# Substitutions in a minibinder against an Acinetobacter DUF1311 protein

The target was a DUF1311 domain-containing protein from Acinetobacter: MKKFLISFLVSCPIIAYADYSTYFNKCSDESTGITSEILDCIGLEIDYQDDRLNKAYKKLQQQLTKSEKLKLRDEQRAWIKTRDRNVNQIYKTQDGTRADINGRSLYLELTMKQANKLERRIK

The starting binder, and first parent sequence, was: MLKKLSKKSKKKLKKMLKYVLKELKKGHHIFGTNYYMWFGDDDDDDDDDDYEFIIAIAKRFLKRGDIKELERFIKKL

All structures and outcomes here came from computational prediction, not measurement, and real binding may differ.

## The loop at binder positions 28 and 29

With His28→Trp and His29→Tyr, the first mutant was predicted to bind far more weakly than the parent sequence, which was kept. The binder's His28 had rested against target Asn88, while His29 made a backbone hydrogen bond to Asn88 and touched Tyr91. The mutant could not be placed reliably on the target, so any crowding by the larger rings remained conjecture.

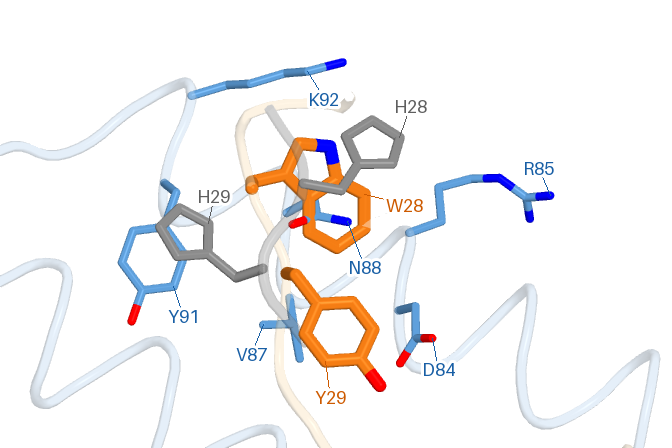
His28→Trp and His29→Tyr, laid onto the parent's pose near Asn88 and Tyr91, with old side chains gray, new ones orange and target residues blue. The close-ups each come from a single predicted structure, whose polar contacts are dashed; a bond that most other predictions lack is treated as absent in the text.

When His28→Phe and Lys63→Arg were introduced, predicted affinity held about level, and neither was adopted. Phe28 preserved the contact with target Asn88, and Arg63 formed a salt bridge to target Asp47, which the lysine had only grazed. The binder's Asn34 lost hydrogen bonds to Asp50 and Asn54, so gains and losses may have cancelled.

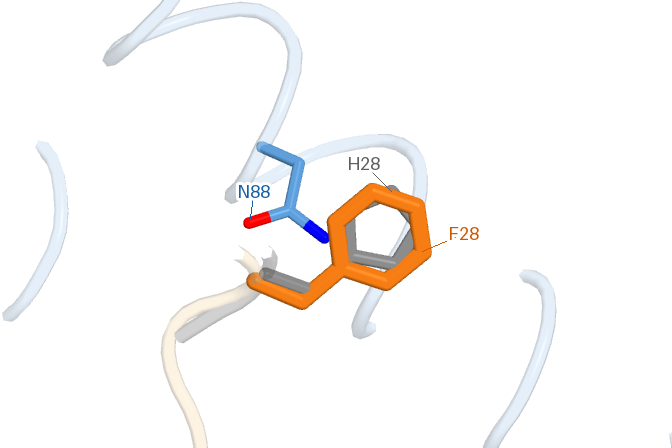
His28→Phe beside target Asn88.

## Helix 2, the acidic loop and helix 3

Modelled binding after Phe39→Met and Asp46→Thr was about the same, and the parent sequence stayed. Met39 made a backbone hydrogen bond to target Arg77, which Phe39 had scarcely reached. Thr46 traded a salt bridge with target Lys58 for a backbone hydrogen bond, while the binder's Met37 lost contact with Leu53 and Gln76.

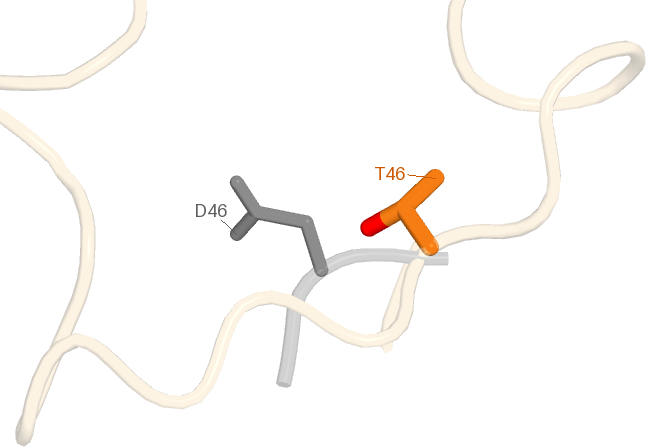
Asp46→Thr, with the old binder laid onto the new pose and no target residue near enough to draw.

The mutant carrying Asp41→Gly and Lys59→Arg was predicted to bind more strongly and became the parent sequence. Neither residue at loop position 41 had a lasting target contact. On helix 3, Lys59 had only brushed target Asp47 and Asp50, whereas Arg59 formed salt bridges with both and with Asp51. Arginine's broad guanidinium group can engage several carboxylates at once, making it the likelier contributor, although glycine may also have helped by freeing the loop.

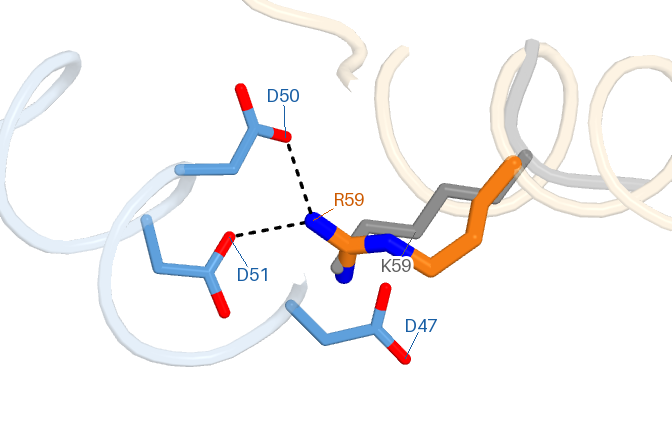
Lys59→Arg with target Asp47, Asp50 and Asp51.

## The loop leading into helix 2

Phe31→Leu with Trp38→Glu was classed as affinity-enhancing in the prediction, and both were carried forward. Leu31 retained the phenylalanine's contacts with target Ile46, Arg104 and Tyr107, giving up Tyr91. On helix 2, Trp38 had lain against target Arg77 and Ile80; Glu38 still touched Ile80 and paired its negative charge with Arg77. The binder's Glu52 also gained a salt bridge to Lys55. Better charge pairing was a plausible explanation, though neither substitution was tested alone.

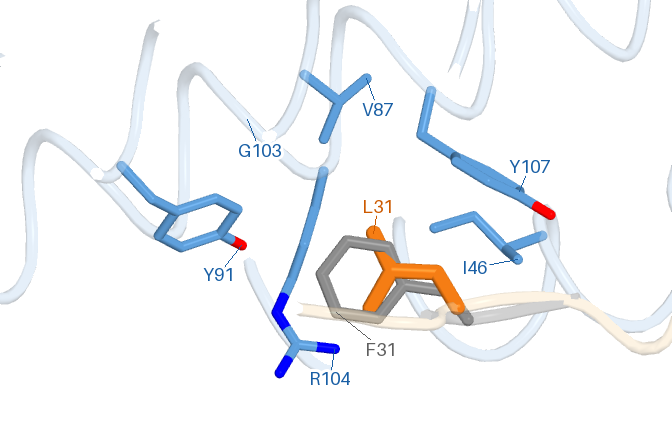
Phe31→Leu among target Ile46, Tyr91, Arg104 and Tyr107.

With His29→Val and Glu52→Asp, the mutant was expected to fall far behind the parent sequence, and it was discarded. Val29 kept the histidine's contacts with target Asn88 and Tyr91. The shorter Asp52 lost the salt bridge to target Lys55, although it also escaped an unfavorable approach to Asp51. These changes did not readily explain so large a drop.

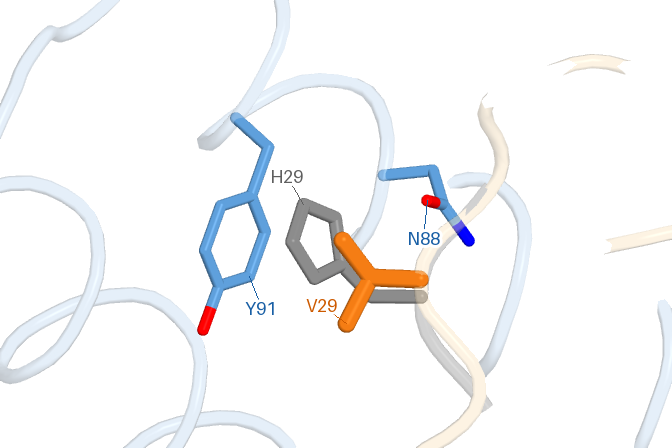
His29→Val beside target Asn88 and Tyr91.

When Asn34→Ser and Phe53→Ile went in, predicted affinity fell, and both were dropped. The binder's Asn34 had touched target Ile80 and hydrogen-bonded to Arg83, but the smaller serine hardly reached either. Position 53 had no regular target contact before or after, so any effect there was probably indirect.

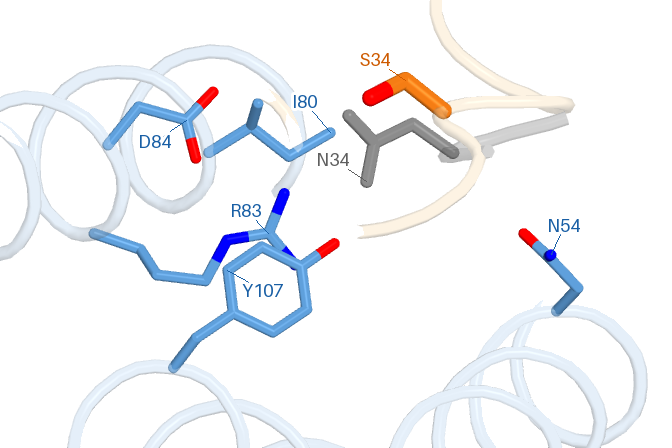
Asn34→Ser near target Ile80 and Arg83.

Predicted binding after His29→Val and Asn34→Ser was far weaker, leaving the parent sequence in place. Val29 again kept its contacts. This time Ser34 hydrogen-bonded to target Asp50, Arg83 and Tyr107, but it left Ile80, and the binder's Gly32 and Thr33 lost hydrogen bonds to Tyr107 and Asp50, respectively. The serine's new bonds may have come at its neighbors' expense.

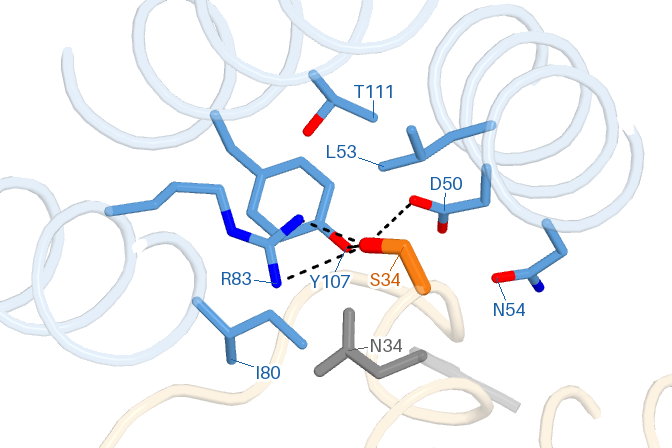
Asn34→Ser among target Asp50, Ile80, Arg83 and Tyr107.

The mutant combining His28→Glu and Asn34→Ser was computed to bind far more weakly and was set aside. Glu28 lost the contact with target Asn88, Ser34 found no stable partner, and the binder's Thr33 lost its hydrogen bond to Asn54. Since phenylalanine had preserved the Asn88 contact earlier, a ring may have suited position 28 better than a carboxylate.

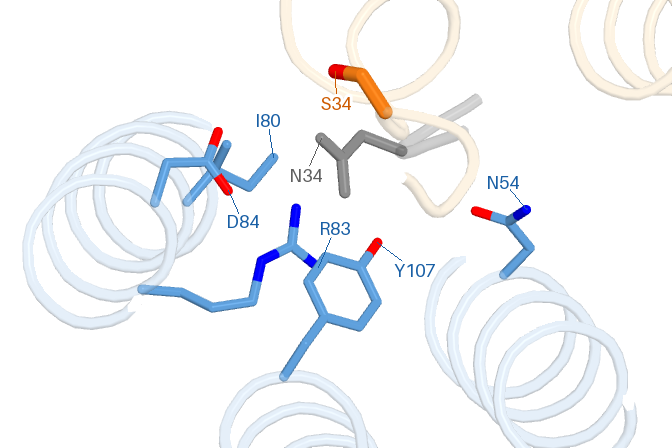
Asn34→Ser with target Asn54, Ile80 and Arg83.

## Position 51 on helix 3

Asn34→Ser with Tyr51→Phe was classed as strongly affinity-reducing in the prediction and was not retained. Ser34 bonded to target Asp50 and Arg83 but again missed Ile80. The binder's Tyr51 had hydrogen-bonded to target Asp51 and Asn54; phenylalanine, lacking the hydroxyl, merely rested against Asn54 and Lys58.

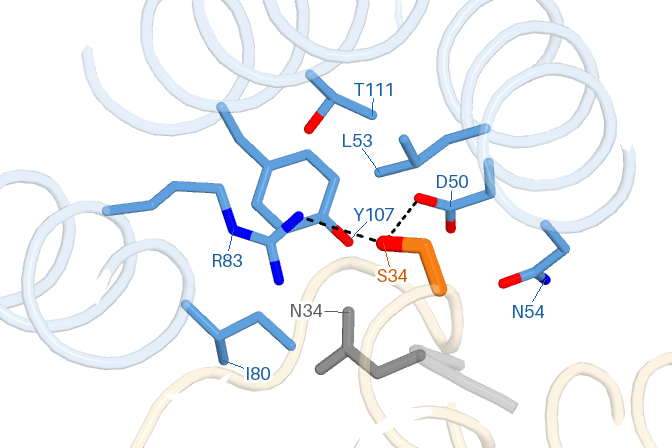
Asn34→Ser near target Asp50, Ile80 and Arg83.

With His28→Glu and Tyr51→Phe, the parent sequence was predicted to remain by far the better binder. Glu28 only skimmed target Asn88, and Phe51 made no persistent contact. The binder's Thr33 also lost hydrogen bonds to Asp50 and Asn54, and a new salt bridge from binder Asp42 to target Arg73 apparently did not compensate.

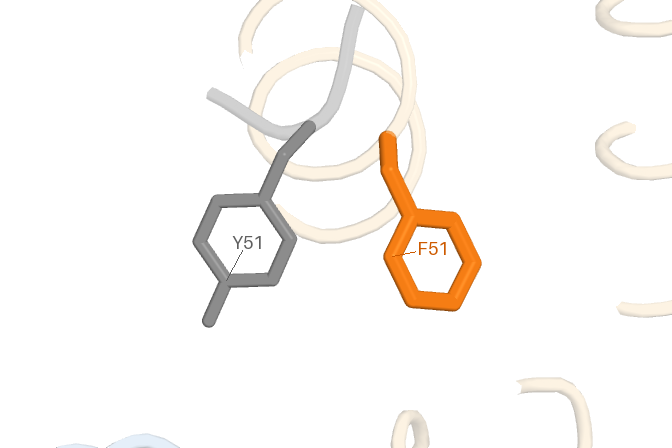
Tyr51→Phe, with the old binder laid onto the new pose and no target residue within drawing range.

When His29→Val and Tyr51→Phe were combined, modelled affinity fell sharply, and the parent sequence stood. Val29 still met target Asn88 and Tyr91, while Phe51 again had no firm contact. Every Phe51 mutant had lost the hydrogen bonds to target Asp51 and Asn54, suggesting that the hydroxyl mattered, although the accompanying substitutions were suspect too.

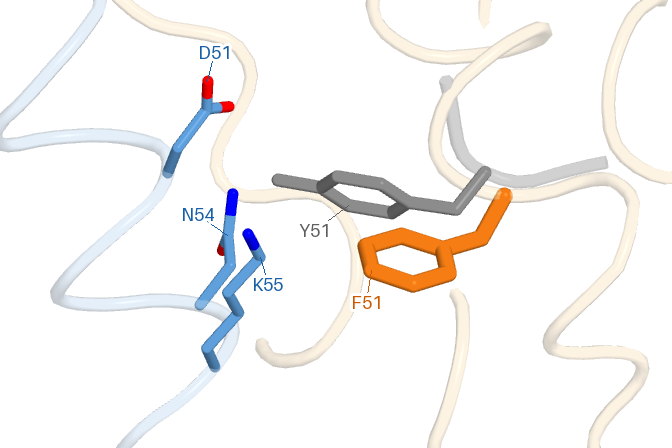
Tyr51→Phe beside target Asp51, Asn54 and Lys55.

## Side chains facing target Arg77, Lys58 and Tyr107

Binding after His29→Phe and Glu38→Asp was predicted to be far weaker, so neither was kept. Phe29 lost target Tyr91 and hardly met Asn88. Asp38 made a backbone hydrogen bond to target Arg77 but lost both the salt bridge and the Ile80 contact. The charge was unchanged, so glutamate's extra methylene probably supplied the necessary reach.

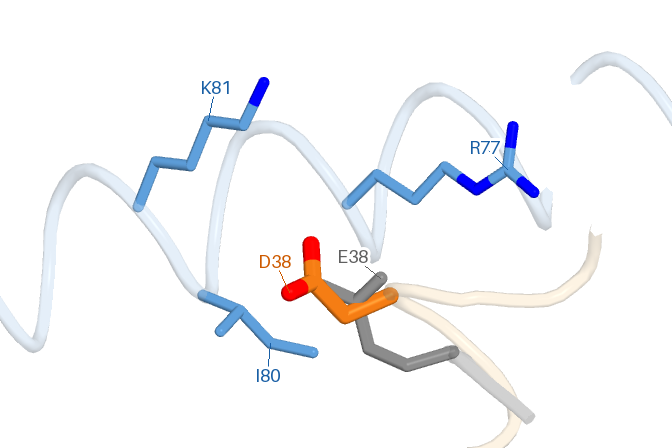
Glu38→Asp near target Arg77, Ile80 and Lys81.

The mutant with Asp48→Trp and Lys63→Arg was expected to bind more weakly and was passed over. Trp48 lay against target Lys58, with which the aspartate had formed a salt bridge. Lys63 already paired with target Asp47 in this parent, and arginine simply did the same. The lost charge pair was therefore the more apparent cost.

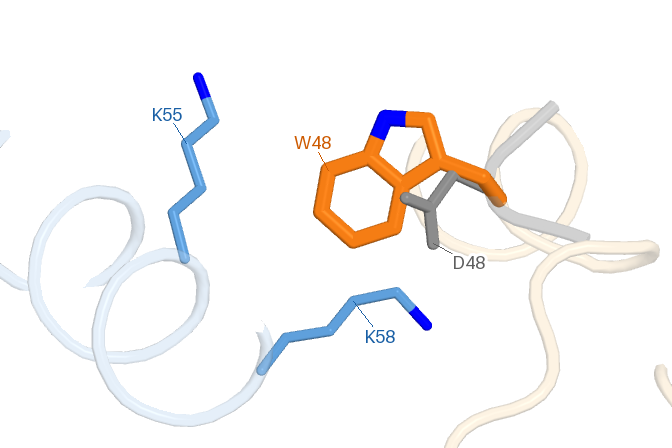
Asp48→Trp beside target Lys55 and Lys58.

Leu31→Ala with Asp48→Ala was predicted to be strongly affinity-reducing and went no further. Ala31 lost the leucine's packing against target Ile46, Arg104 and Tyr107, making only a backbone hydrogen bond to Tyr107. Ala48 could not form the salt bridge to target Lys58. The binder shifted on the target, as might follow from removing nonpolar and charged anchors together.

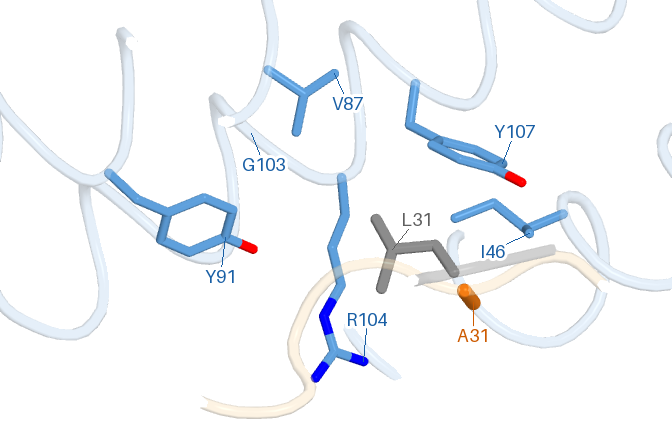
Leu31→Ala among target Ile46, Arg104 and Tyr107.

## Helix 1 and the loops flanking helix 2

With Val20→Ile and Ile30→Val, the mutant was predicted to outperform the parent sequence, and it took over that role. Neither position, in helix 1 and the following loop, held a target contact before or after. Further along, the binder's Asp43 gained contacts with target Lys58 and Gln62, and Asp46 formed a salt bridge to Lys58. Altered internal packing may have repositioned this acidic loop, but the contacts did not show how. Leu31 lost target Ile46, as in many mutants predicted to be weaker, so that contact seemed dispensable.

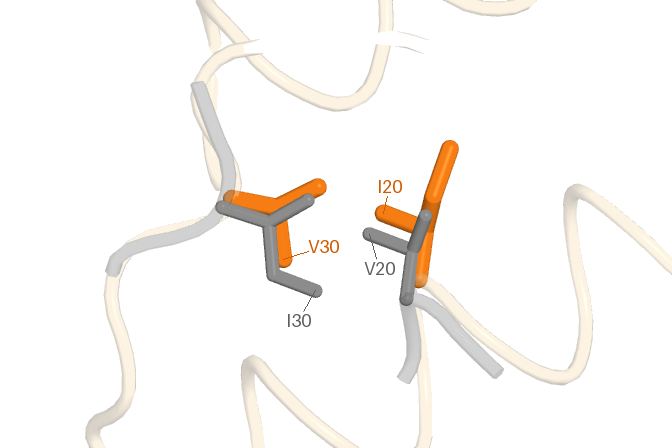
Val20→Ile and Ile30→Val, with no target residue close enough to draw.

When Glu38→Val and Asp43→Asn were made, computed affinity dropped steeply, and both were rejected. Val38 still touched target Arg77 and kept the backbone hydrogen bond, but lost the salt bridge and Ile80. Asn43 lost the aspartate's salt bridge to target Lys69, along with its contacts to Lys58 and Gln62. Removing negative charges opposite these basic residues was the likely cause.

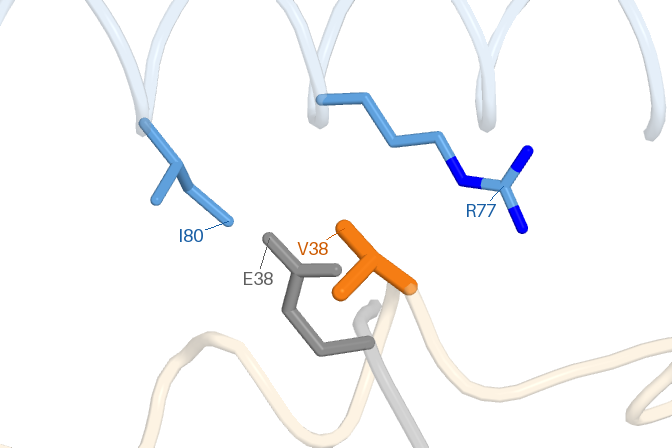
Glu38→Val beside target Arg77 and Ile80.

Predicted binding after Leu31→His and Gly41→Asp was far weaker, and the parent sequence was retained. His31 kept target Arg104 and Tyr107, added Ile46 and Tyr91, and hydrogen-bonded to Tyr91 and Arg104. Restoring Asp41 removed the backbone hydrogen bond that glycine now made to target Gln61. Burying a polar ring or restricting the loop could each have outweighed the added contacts.

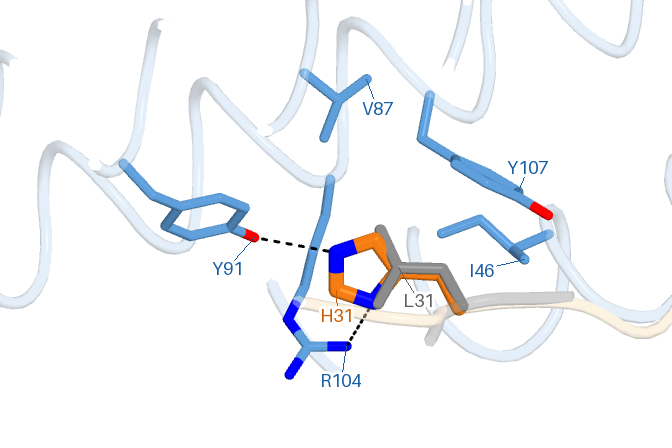
Leu31→His among target Ile46, Tyr91, Arg104 and Tyr107.

## The whole interface

The best design carried Val20→Ile, Ile30→Val, Phe31→Leu, Trp38→Glu, Asp41→Gly and Lys59→Arg. It had a confidently modelled interface and was predicted to bind far more strongly than the starting binder.

Its sequence was: MLKKLSKKSKKKLKKMLKYILKELKKGHHVLGTNYYMEFGGDDDDDDDDDYEFIIAIARRFLKRGDIKELERFIKKL

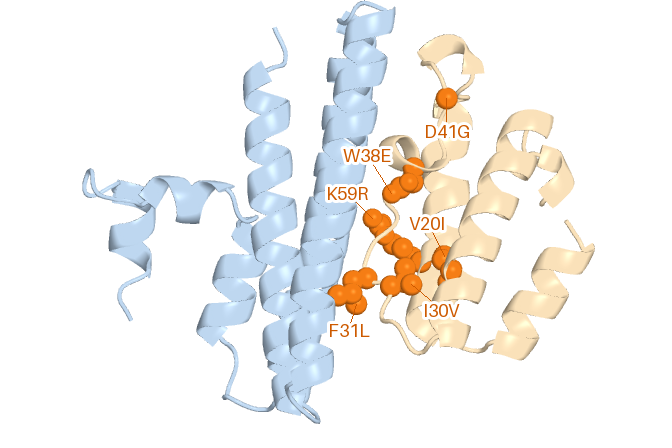
The final complex, with the target pale blue, the binder pale orange and side chains that differ from the start as orange spheres.

Because substitutions came in pairs, preferences at single positions remained inferences. Above all, the predictions favored complementary charge with enough reach. Binder Arg59 and Lys63 met the target's acidic patch, arginine spanning Asp47, Asp50 and Asp51. Binder Glu38, Asp43 and Glu52 paired with target Arg77, Lys69 and Lys55, respectively, and aspartates in and just after the acidic loop served Lys58.

They also favored a medium-sized nonpolar side chain at binder position 31, against target Arg104 and Tyr107, and a flexible glycine at 41. The binder's Thr33, Asn34 and Tyr51 supplied hydrogen bonds around target Asp50, Asp51, Asn54 and Arg83, while Tyr36 and Met37 covered Tyr57. Histidine was best left at 29, with a modest ring at 28.

The changes to avoid, on these predictions, were shortening or neutralizing the acids at 38, 43, 48 and 52, putting glutamate at 28, alanine or histidine at 31 or serine at 34, and removing the hydroxyl at 51. Extra hydrogen bonds from the loop at 31 to 34 were a poor guide, since they repeatedly appeared in mutants predicted to bind more weakly.